# Designing a nanobody against an MPN domain-containing protein

The target is an MPN domain-containing protein from Nitrospirota.

Target sequence: MLNIKRSDFEVILAHCRSGLPNEACGMLGGRNGSVEKVYPMRNAKPGPDYYEMDAEEQFRVMKDIRESGFELIGLFHSHPTGQAYPSSVDIAQAYWPGTELPNYPDAVYMIVSLMDRARPVARGFSIEEGRVQEVKLSVI

Starting nanobody, numbered sequentially rather than by an antibody scheme: QLQLVESGGGLVQAGGSLRLSCTASGSTGNMGWFRQGPGKEREFVAVIMWFNGRTYYVDSVKGRFTISRDNAKNTLYLQMNSLKSEDTAVYYCAANLGGSALSQYWGKGTRVTVSS

Modelled complex:
């Protein structure tokens, strides 16, 4: 289960909306499944069905997470016209190429669907060991 | 653009040891070693995770090879012990930022030859 304060969830949604019509992305720092800091990030490969986090920004964010005493507990990205479910590209990108080793062990992938822009849908997933399993999101 | 430079390859007799190094020109994410033997596809050897330092190995090298990293020097190492002829390959250093093929960087490789 991933616990998110409402104020942090609104930050995620605002960032996802700001990226339209392209996918938006970011990272979530926290502890014990509770989000403590949202890191909105630039999509280095803008597109409506693709995203890539900027390499230098990833390094800075991961450093900040570690220095803040947090862990990387989640990543998020948006689907401007798709469901809140990982695409085949999203699944492939969760692993070190040519392996089933996760790039972000134990992290939850949050996907925000903006198919209905007035009613965003967010769902969380674990993508490990060749499986996609839903993880409950709790906005508190 | 991130650059990766491998060194330490060479000719070694079976049962011997060799230490590979890879120096990165800047900050990296996860790093690893891959290898390509004669007539074979490039295969995974070992990876070390940037955030928590966890290591993963292909079964054929487990217990014989050790991956490590010196973050202060932006340098990745592979200690190879009890070398076998099937370890003969070009060894490539790789860095992966976020798991995308577009975020993967490769060195030029260093050749390891294990003679009987």
């Amino acid at each position: 289960m991933l616990n998110i304060k409402r104020s942090d969830f609104e930050v995620i949604l605002a960032h996802c909306r700001s990226g339209l019509p392209n996918e938006a992305c970011g990272m979530l720092g926290g502890r014990n499944g509770s989000v403590e800091k949202v890191y909105p990030m630039r999509n280095a490969k803008p597109g409506p069905d693709y995203y890539e986090m900027d390499a230098e920004e990833q390094f800075r964010v991961m450093k900040d997470i570690r220095e803040s005493g947090f862990e990387l507990i989640g990543l998020f990205h948006s689907h401007p016209t798709g469901q809140a479910y990982p695409s085949s590209v999203d699944i492939a990108q969760a692993y070190w190429p040519g392996t089933e080793l996760p790039n972000y062990p134990d992290a939850v992938y949050m996907i925000v669907s903006l198919m209905d822009r007035a009613r965003p849908v967010a769902r969380g997933f674990s993508i490990e060991e060749g499986r996609v399993q839903e993880v409950k999101l709790s906005v508190i | 653009q991130l650059q990766l430079v491998e060194s330490g390859g060479g000719l070694v007799q079976a049962g011997g040891s060799l230490r590979l190094s890879c120096t990165a020109s800047g900050s990296t994410g996860n790093m690893g070693w891959f290898r390509q033997g004669p007539g074979k596809e490039r295969e995974f050897v070992a990876v070390i995770m940037w955030f928590n330092g966890r290591t993963y190995y292909v079964d054929s090298v487990k217990g014989r090879f050790t991956i490590s990293r010196d973050n202060a020097k932006n340098t990745l190492y592979l200690q190879m012990n009890s070398l076998k002829s099937e370890d003969t390959a070009v060894y490539y250093c790789a860095a992966n930022l976020g798991g995308s093929a577009l975020s993967q960087y490769w060195g030029k490789g260093t050749r390891v030859t294990v003679s009987s």

Every structure and binding effect described here is predicted by computation, not measured.

## Trial 1: L97R and S103R

Making L97R and S103R in the binder's third complementarity-determining region (CDR3) is computed to be about neutral. Arg97 keeps the leucine's contact with target Ala55 and adds a backbone hydrogen bond to target Gln58. Where Ser103 hydrogen-bonds to target Glu52, Arg103 forms a salt bridge and also bonds to target Tyr50. However, it lies near target Lys45, and repulsion may offset the gains. The starting design remains the template, the best design so far and the basis for the next trial.

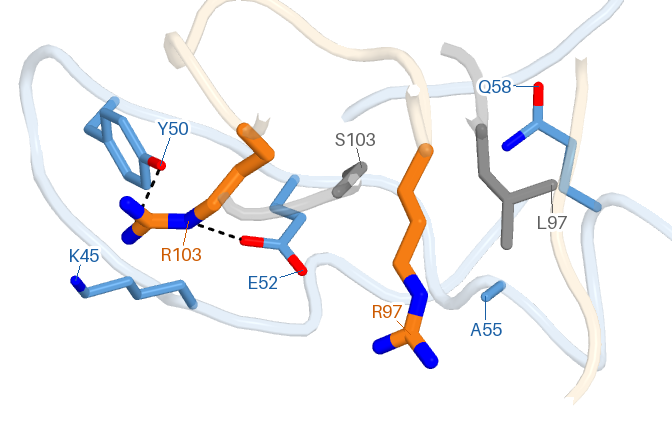
L97R and S103R near target Lys45, Tyr50, Glu52, Ala55 and Gln58, with old side chains in gray, new ones in orange and target residues in blue. Dashes in these pictures mark polar contacts in a single prediction; a bond that most other predictions lack is treated as absent in the text.

## Trial 2: G32M and L97F

With G32M at the end of CDR1 and L97F in CDR3, the nanobody is expected to be a much weaker binder. In the template, Gly32 only grazes target Trp96, and Leu97 rests against target Ala55. The variant cannot be placed reliably on the target, so there are no new contacts to interpret. Crowding by the larger side chains is plausible, but neither replacement can be blamed alone.

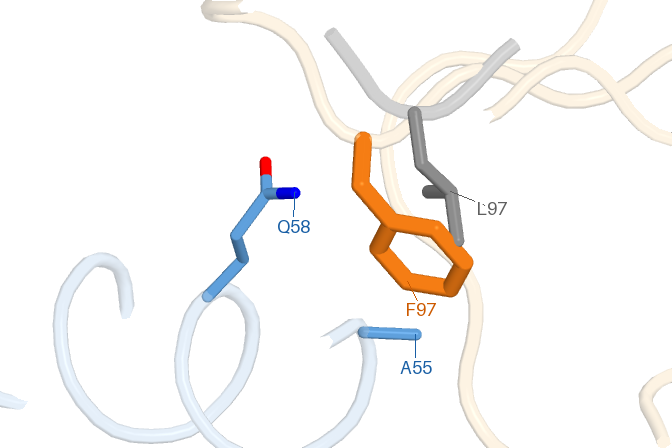
L97F with target Ala55 and Gln58.

## Trial 3: S100L

The CDR3 replacement S100L leaves predicted binding essentially unchanged. Binder Ser100 hydrogen-bonds to target Tyr50 and touches target Gln93. Leucine gives up the bond and lies against target Tyr51 and Gln93, apparently an even trade of polar for nonpolar contact. The template keeps its serine.

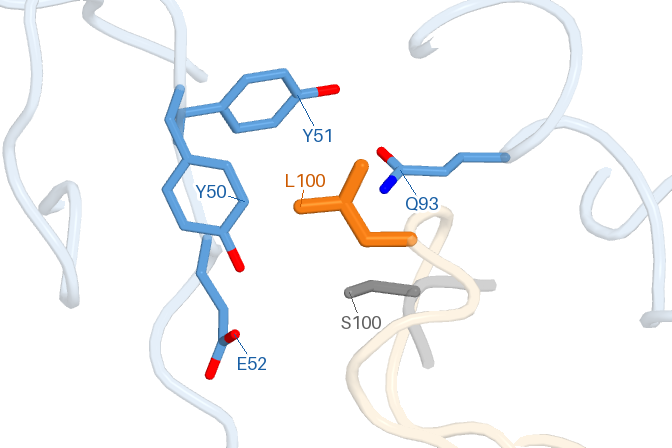
S100L among target Tyr50, Tyr51, Glu52 and Gln93.

## Trial 4: L97K

L97K, on its own in CDR3, is computed to be highly favorable. The side chain's contact moves from target Ala55, on a helix, to Glu52 in the preceding loop. Binder Phe34 also gains contact with target Pro97, while binder Phe51 loses target Met62 and binder Ser103 loses its hydrogen bond to Glu52.

A flexible, positive side chain probably suits the acidic neighbor better than leucine does. Charge alone may not suffice, since Arg97 stays by target Ala55 in trial 1, although there Arg103 already engages the glutamate. The L97K design becomes the template.

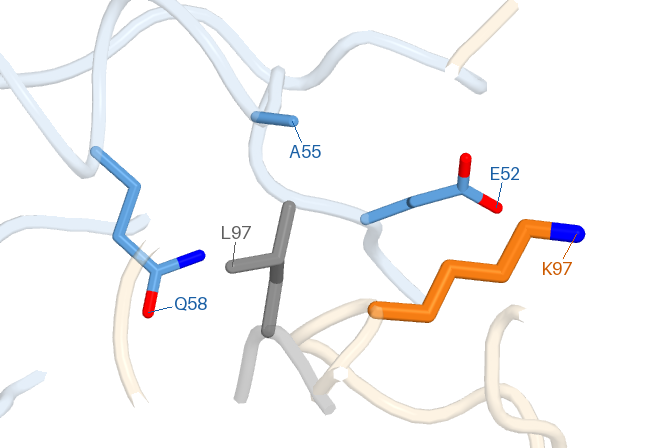
L97K beside target Glu52, Ala55 and Gln58.

## Trial 5: L102H and Q104V

Adding L102H and Q104V to CDR3 gives what is expected to be a stronger binder. In the current template, Leu102 lies against target Val89, Ala92 and Gln93, whereas histidine only brushes Gln93. Binder Val104 retains the glutamine's contacts with target Trp96 and Pro97. Elsewhere, binder Trp106 reaches Pro97, and binder Phe51 exchanges target Glu71 for Met62 and Leu72.

Valine may be a better match for the nonpolar tryptophan and proline rings, but its effect cannot be separated from the histidine's. Both replacements join L97K in the template.

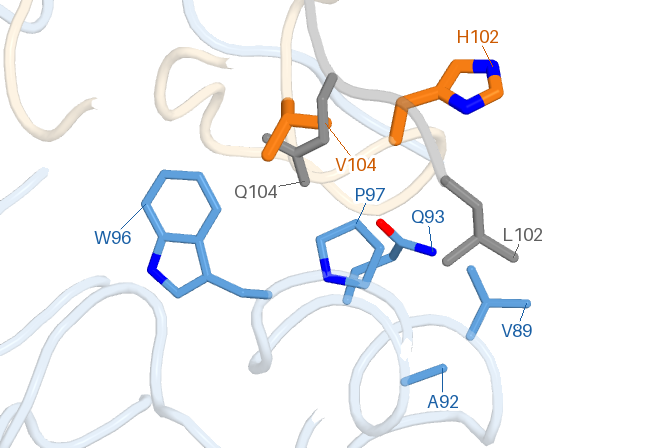
L102H and Q104V with target Val89, Ala92, Gln93, Trp96 and Pro97.

## Trial 6: N96Q and G99S

The CDR3 pair N96Q and G99S is computed to be unfavorable. Like the asparagine, binder Gln96 touches target Trp96 and hydrogen-bonds to target Asn103, but it no longer fits closely against Asn103. Binder Ser99 makes backbone hydrogen bonds to target Gln58 and Tyr104, where glycine has only faint contacts with other residues.

The pose shifts, separating binder Phe34 from target Pro97 and binder Trp50 from target Lys63. The added polar contacts may not repay that rearrangement, and the pair is not kept.

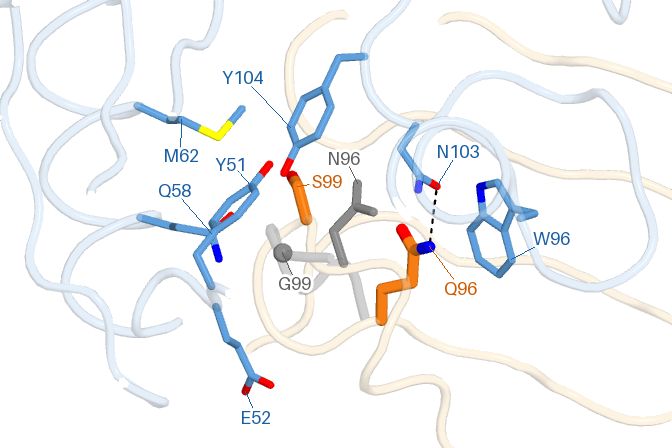
N96Q and G99S amid target residues including Gln58, Trp96, Asn103 and Tyr104.

## Trial 7: Y56K

A much weaker binder is expected from Y56K, just after CDR2. Both tyrosine and lysine contact target Leu101, but the nanobody shifts. Binder Lys97 leaves target Glu52 for a salt bridge with target Glu56, and binder Phe34 loses target Pro97. A broad aromatic ring probably covers the leucine, and steadies the pose, better than a slender charged chain can.

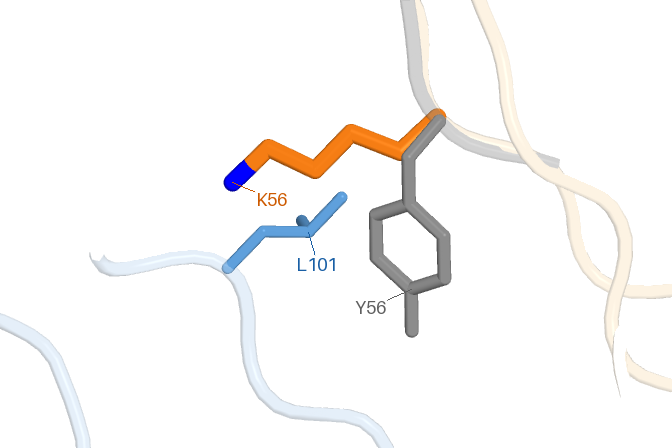
Y56K next to target Leu101, with the old binder superimposed on the new pose.

## Trial 8: N30F

In CDR1, N30F is computed to be strongly unfavorable. Binder Asn30 sits against target Trp96 and hydrogen-bonds to the backbone of target Asn103. Phenylalanine touches both residues and target Tyr104 as well, but its side chain cannot make that bond. Extra surface contact seems a poor substitute for satisfying a backbone polar group.

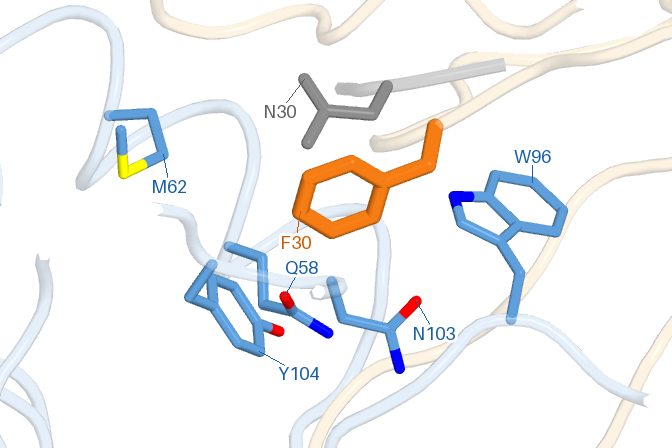
N30F near target Trp96, Asn103 and Tyr104.

## Trial 9: F51W

Enlarging a CDR2 aromatic ring with F51W is expected to produce a far weaker binder. Binder Phe51 nestles among target Met62, Ile65 and Arg66 on a helix and Leu72 on a strand. Tryptophan keeps Met62 and makes a backbone hydrogen bond to Arg66, but loses Ile65 and Leu72. This largely hydrophobic site appears to fit a phenyl ring better than the bulkier indole.

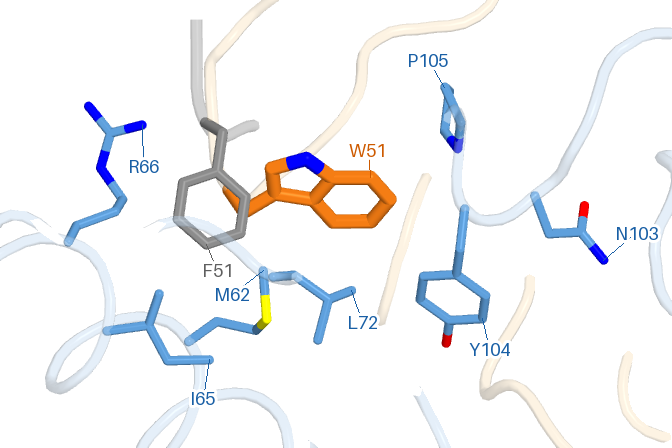
F51W with target residues including Met62, Ile65, Arg66 and Leu72.

## Trial 10: G29L

G29L in CDR1 is computed to make little difference. Binder Gly29 hardly reaches target Phe59, while leucine lies along Gln58, Phe59 and Met62 of the target helix. Losses elsewhere may cancel the gain: binder Leu2 leaves target Ala55, binder Phe51 leaves target Leu72, and the backbone bond between binder Gly98 and target Met53 disappears. The template stays as it is.

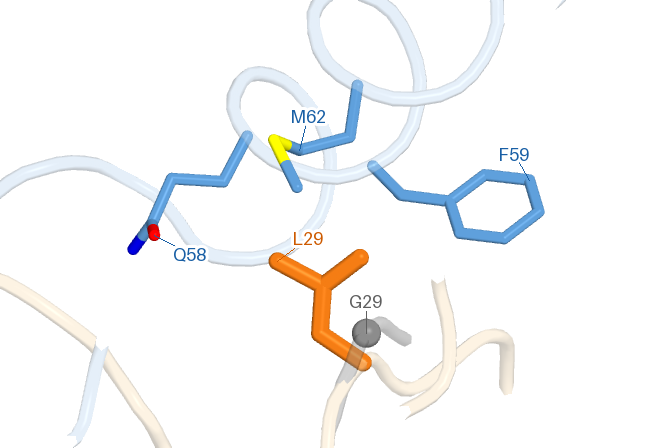
G29L alongside target Gln58, Phe59 and Met62.

## Trial 11: S103P and Y105W

Together, S103P and Y105W at the end of CDR3 are computed to be very unfavorable. In the template, Ser103 hydrogen-bonds to target Gln93 through both backbone and side chain, and Tyr105 touches target Ala55. Neither new residue holds a consistent contact. Binder Lys97 also loses target Glu52, and binder Gly98 its bond to target Met53. Proline lacks both a hydroxyl and a backbone NH and may distort the loop, though the larger tryptophan could also be responsible.

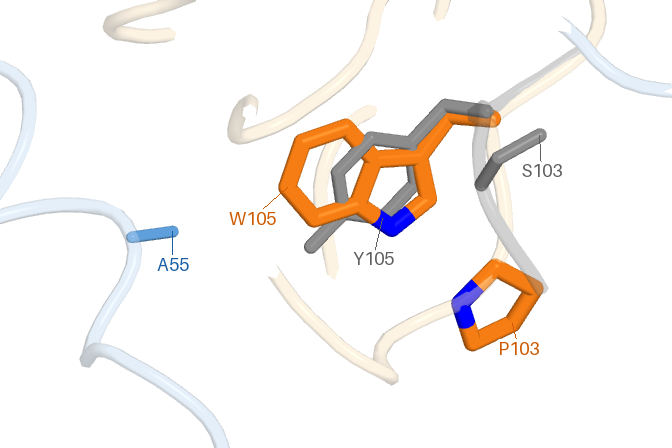
S103P and Y105W with target Ala55, the old binder overlaid on the new pose.

## Trial 12: F51W and V104M

The design combining F51W in CDR2 with V104M in CDR3 is expected to be a much weaker binder. Binder Met104 meets target Trp96 and Pro97 just as valine does. Binder Trp51 keeps target Met62 but trades Ile65, Arg66 and Leu72 for target Tyr104 and Pro105. Since F51W alone carries a large predicted penalty, it could account for this result, leaving methionine's effect uncertain.

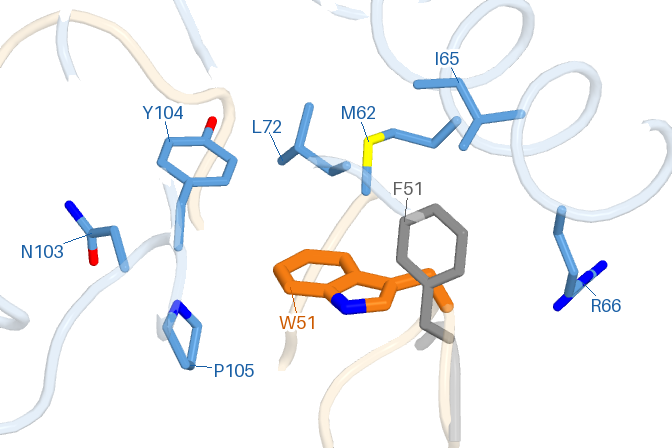
F51W among target Met62, Ile65, Arg66, Leu72, Tyr104 and Pro105.

## Trial 13: V47F

At the framework edge before CDR2, V47F is computed to be highly unfavorable. Valine and phenylalanine both contact target Trp96 and Leu101, so the local partners do not explain the result. The ring may be too large for the space, as binder Phe34 loses target Pro97 and binder Trp50 loses target Arg66, even though new contacts form elsewhere.

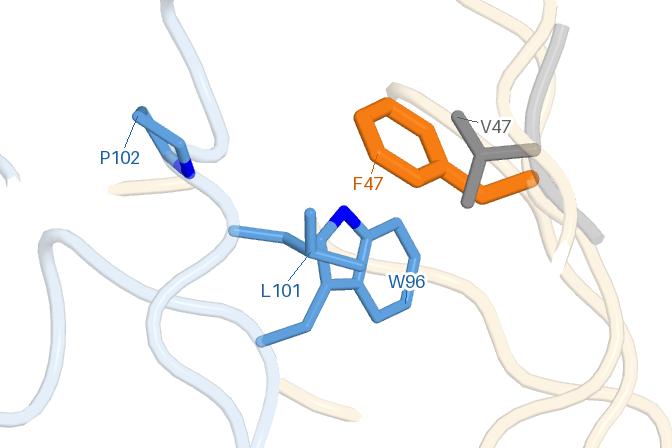
V47F beside target Trp96, Leu101 and Pro102.

## Trial 14: N30T

With N30T in CDR1, a far weaker binder is expected. Threonine preserves the contact with target Trp96 but loses the hydrogen bond to the backbone of target Asn103. A small polar residue thus fares like the large aromatic one in trial 8, which suggests that the reach and geometry of the asparagine amide are what matter.

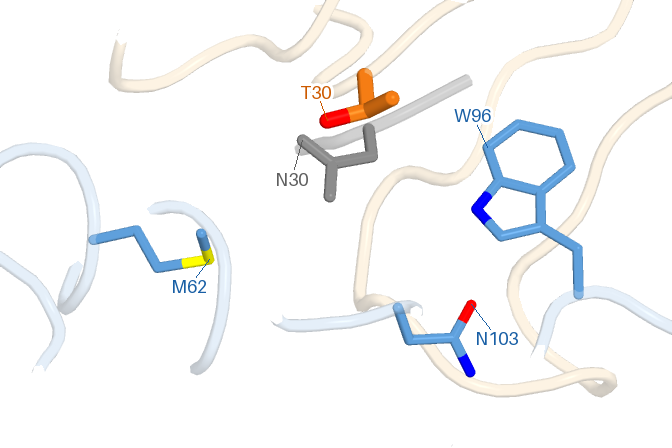
N30T with target Met62, Trp96 and Asn103.

## Trial 15: S27R and N30I

Pairing S27R with N30I in CDR1 is computed to be unfavorable. Binder Arg27 keeps the serine's contact with target Phe59 and adds a salt bridge to target Glu56. Binder Ile30 touches target Trp96 and Asn103, again without the backbone hydrogen bond. The setback is smaller than with the other Asn30 replacements, perhaps because the salt bridge compensates, but neither change is tested alone.

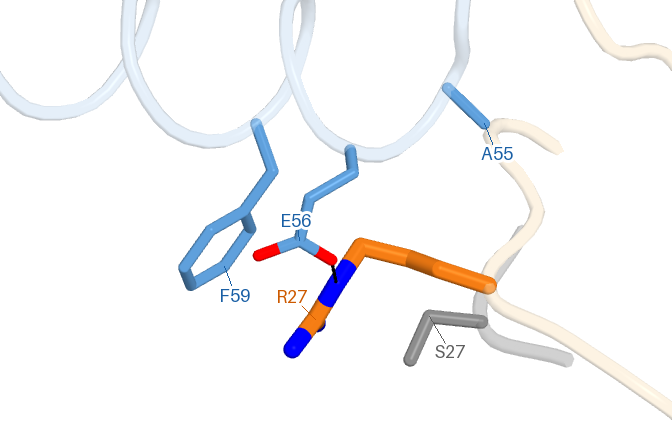
S27R near target Ala55, Glu56 and Phe59, with the old binder superimposed on the new pose.

## The best design and what the target wants

The best design is the template from trial 5, carrying L97K, L102H and Q104V. It is expected to be a much stronger binder than the starting nanobody, and its interface is modelled with moderate confidence.

Final sequence: QLQLVESGGGLVQAGGSLRLSCTASGSTGNMGWFRQGPGKEREFVAVIMWFNGRTYYVDSVKGRFTISRDNAKNTLYLQMNSLKSEDTAVYYCAANKGGSAHSVYWGKGTRVTVSS

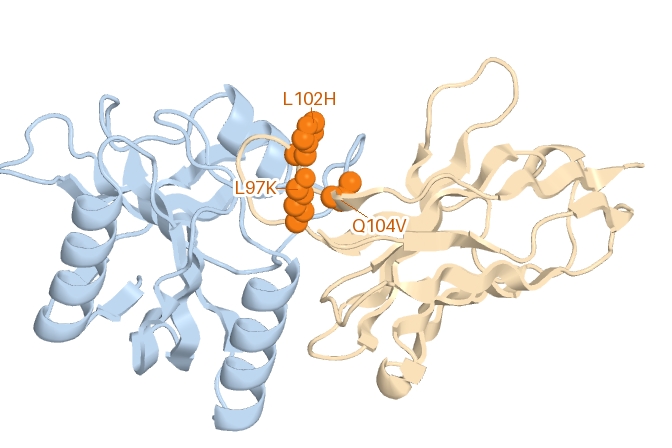
The whole final complex, with the target in pale blue, the binder in pale orange and the side chains that differ from the start as orange spheres.

The predictions favor closely fitted nonpolar side chains on two target surfaces. The target loop bearing Trp96, Pro97 and Leu101 is covered by binder Phe34, Phe44, Val47, Tyr56, Val104 and Trp106, with a compact residue preferred at 47 and an aromatic one at 56. The target helix from Phe59 to Arg66 takes binder Trp50 and Phe51, the latter also reaching target Leu72.

They also favor precisely placed polar groups: binder Asn30 and Asn96 bonding to target Asn103, and binder Ser103 to target Gln93. Binder Gly98 and Ser100 pair backbone to backbone with target Met53 and Tyr51. The clearest single gain is lysine at binder position 97, which forms a salt bridge with target Glu52 in the final model.

The predictions argue against replacing binder Asn30, enlarging Val47 or Phe51, or putting lysine in place of Tyr56. G32M with L97F, N96Q with G99S, and S103P with Y105W are disfavored as pairs. Leucine at binder position 29 or 100 is tolerated without predicted benefit, so a new contact is best weighed against those it displaces.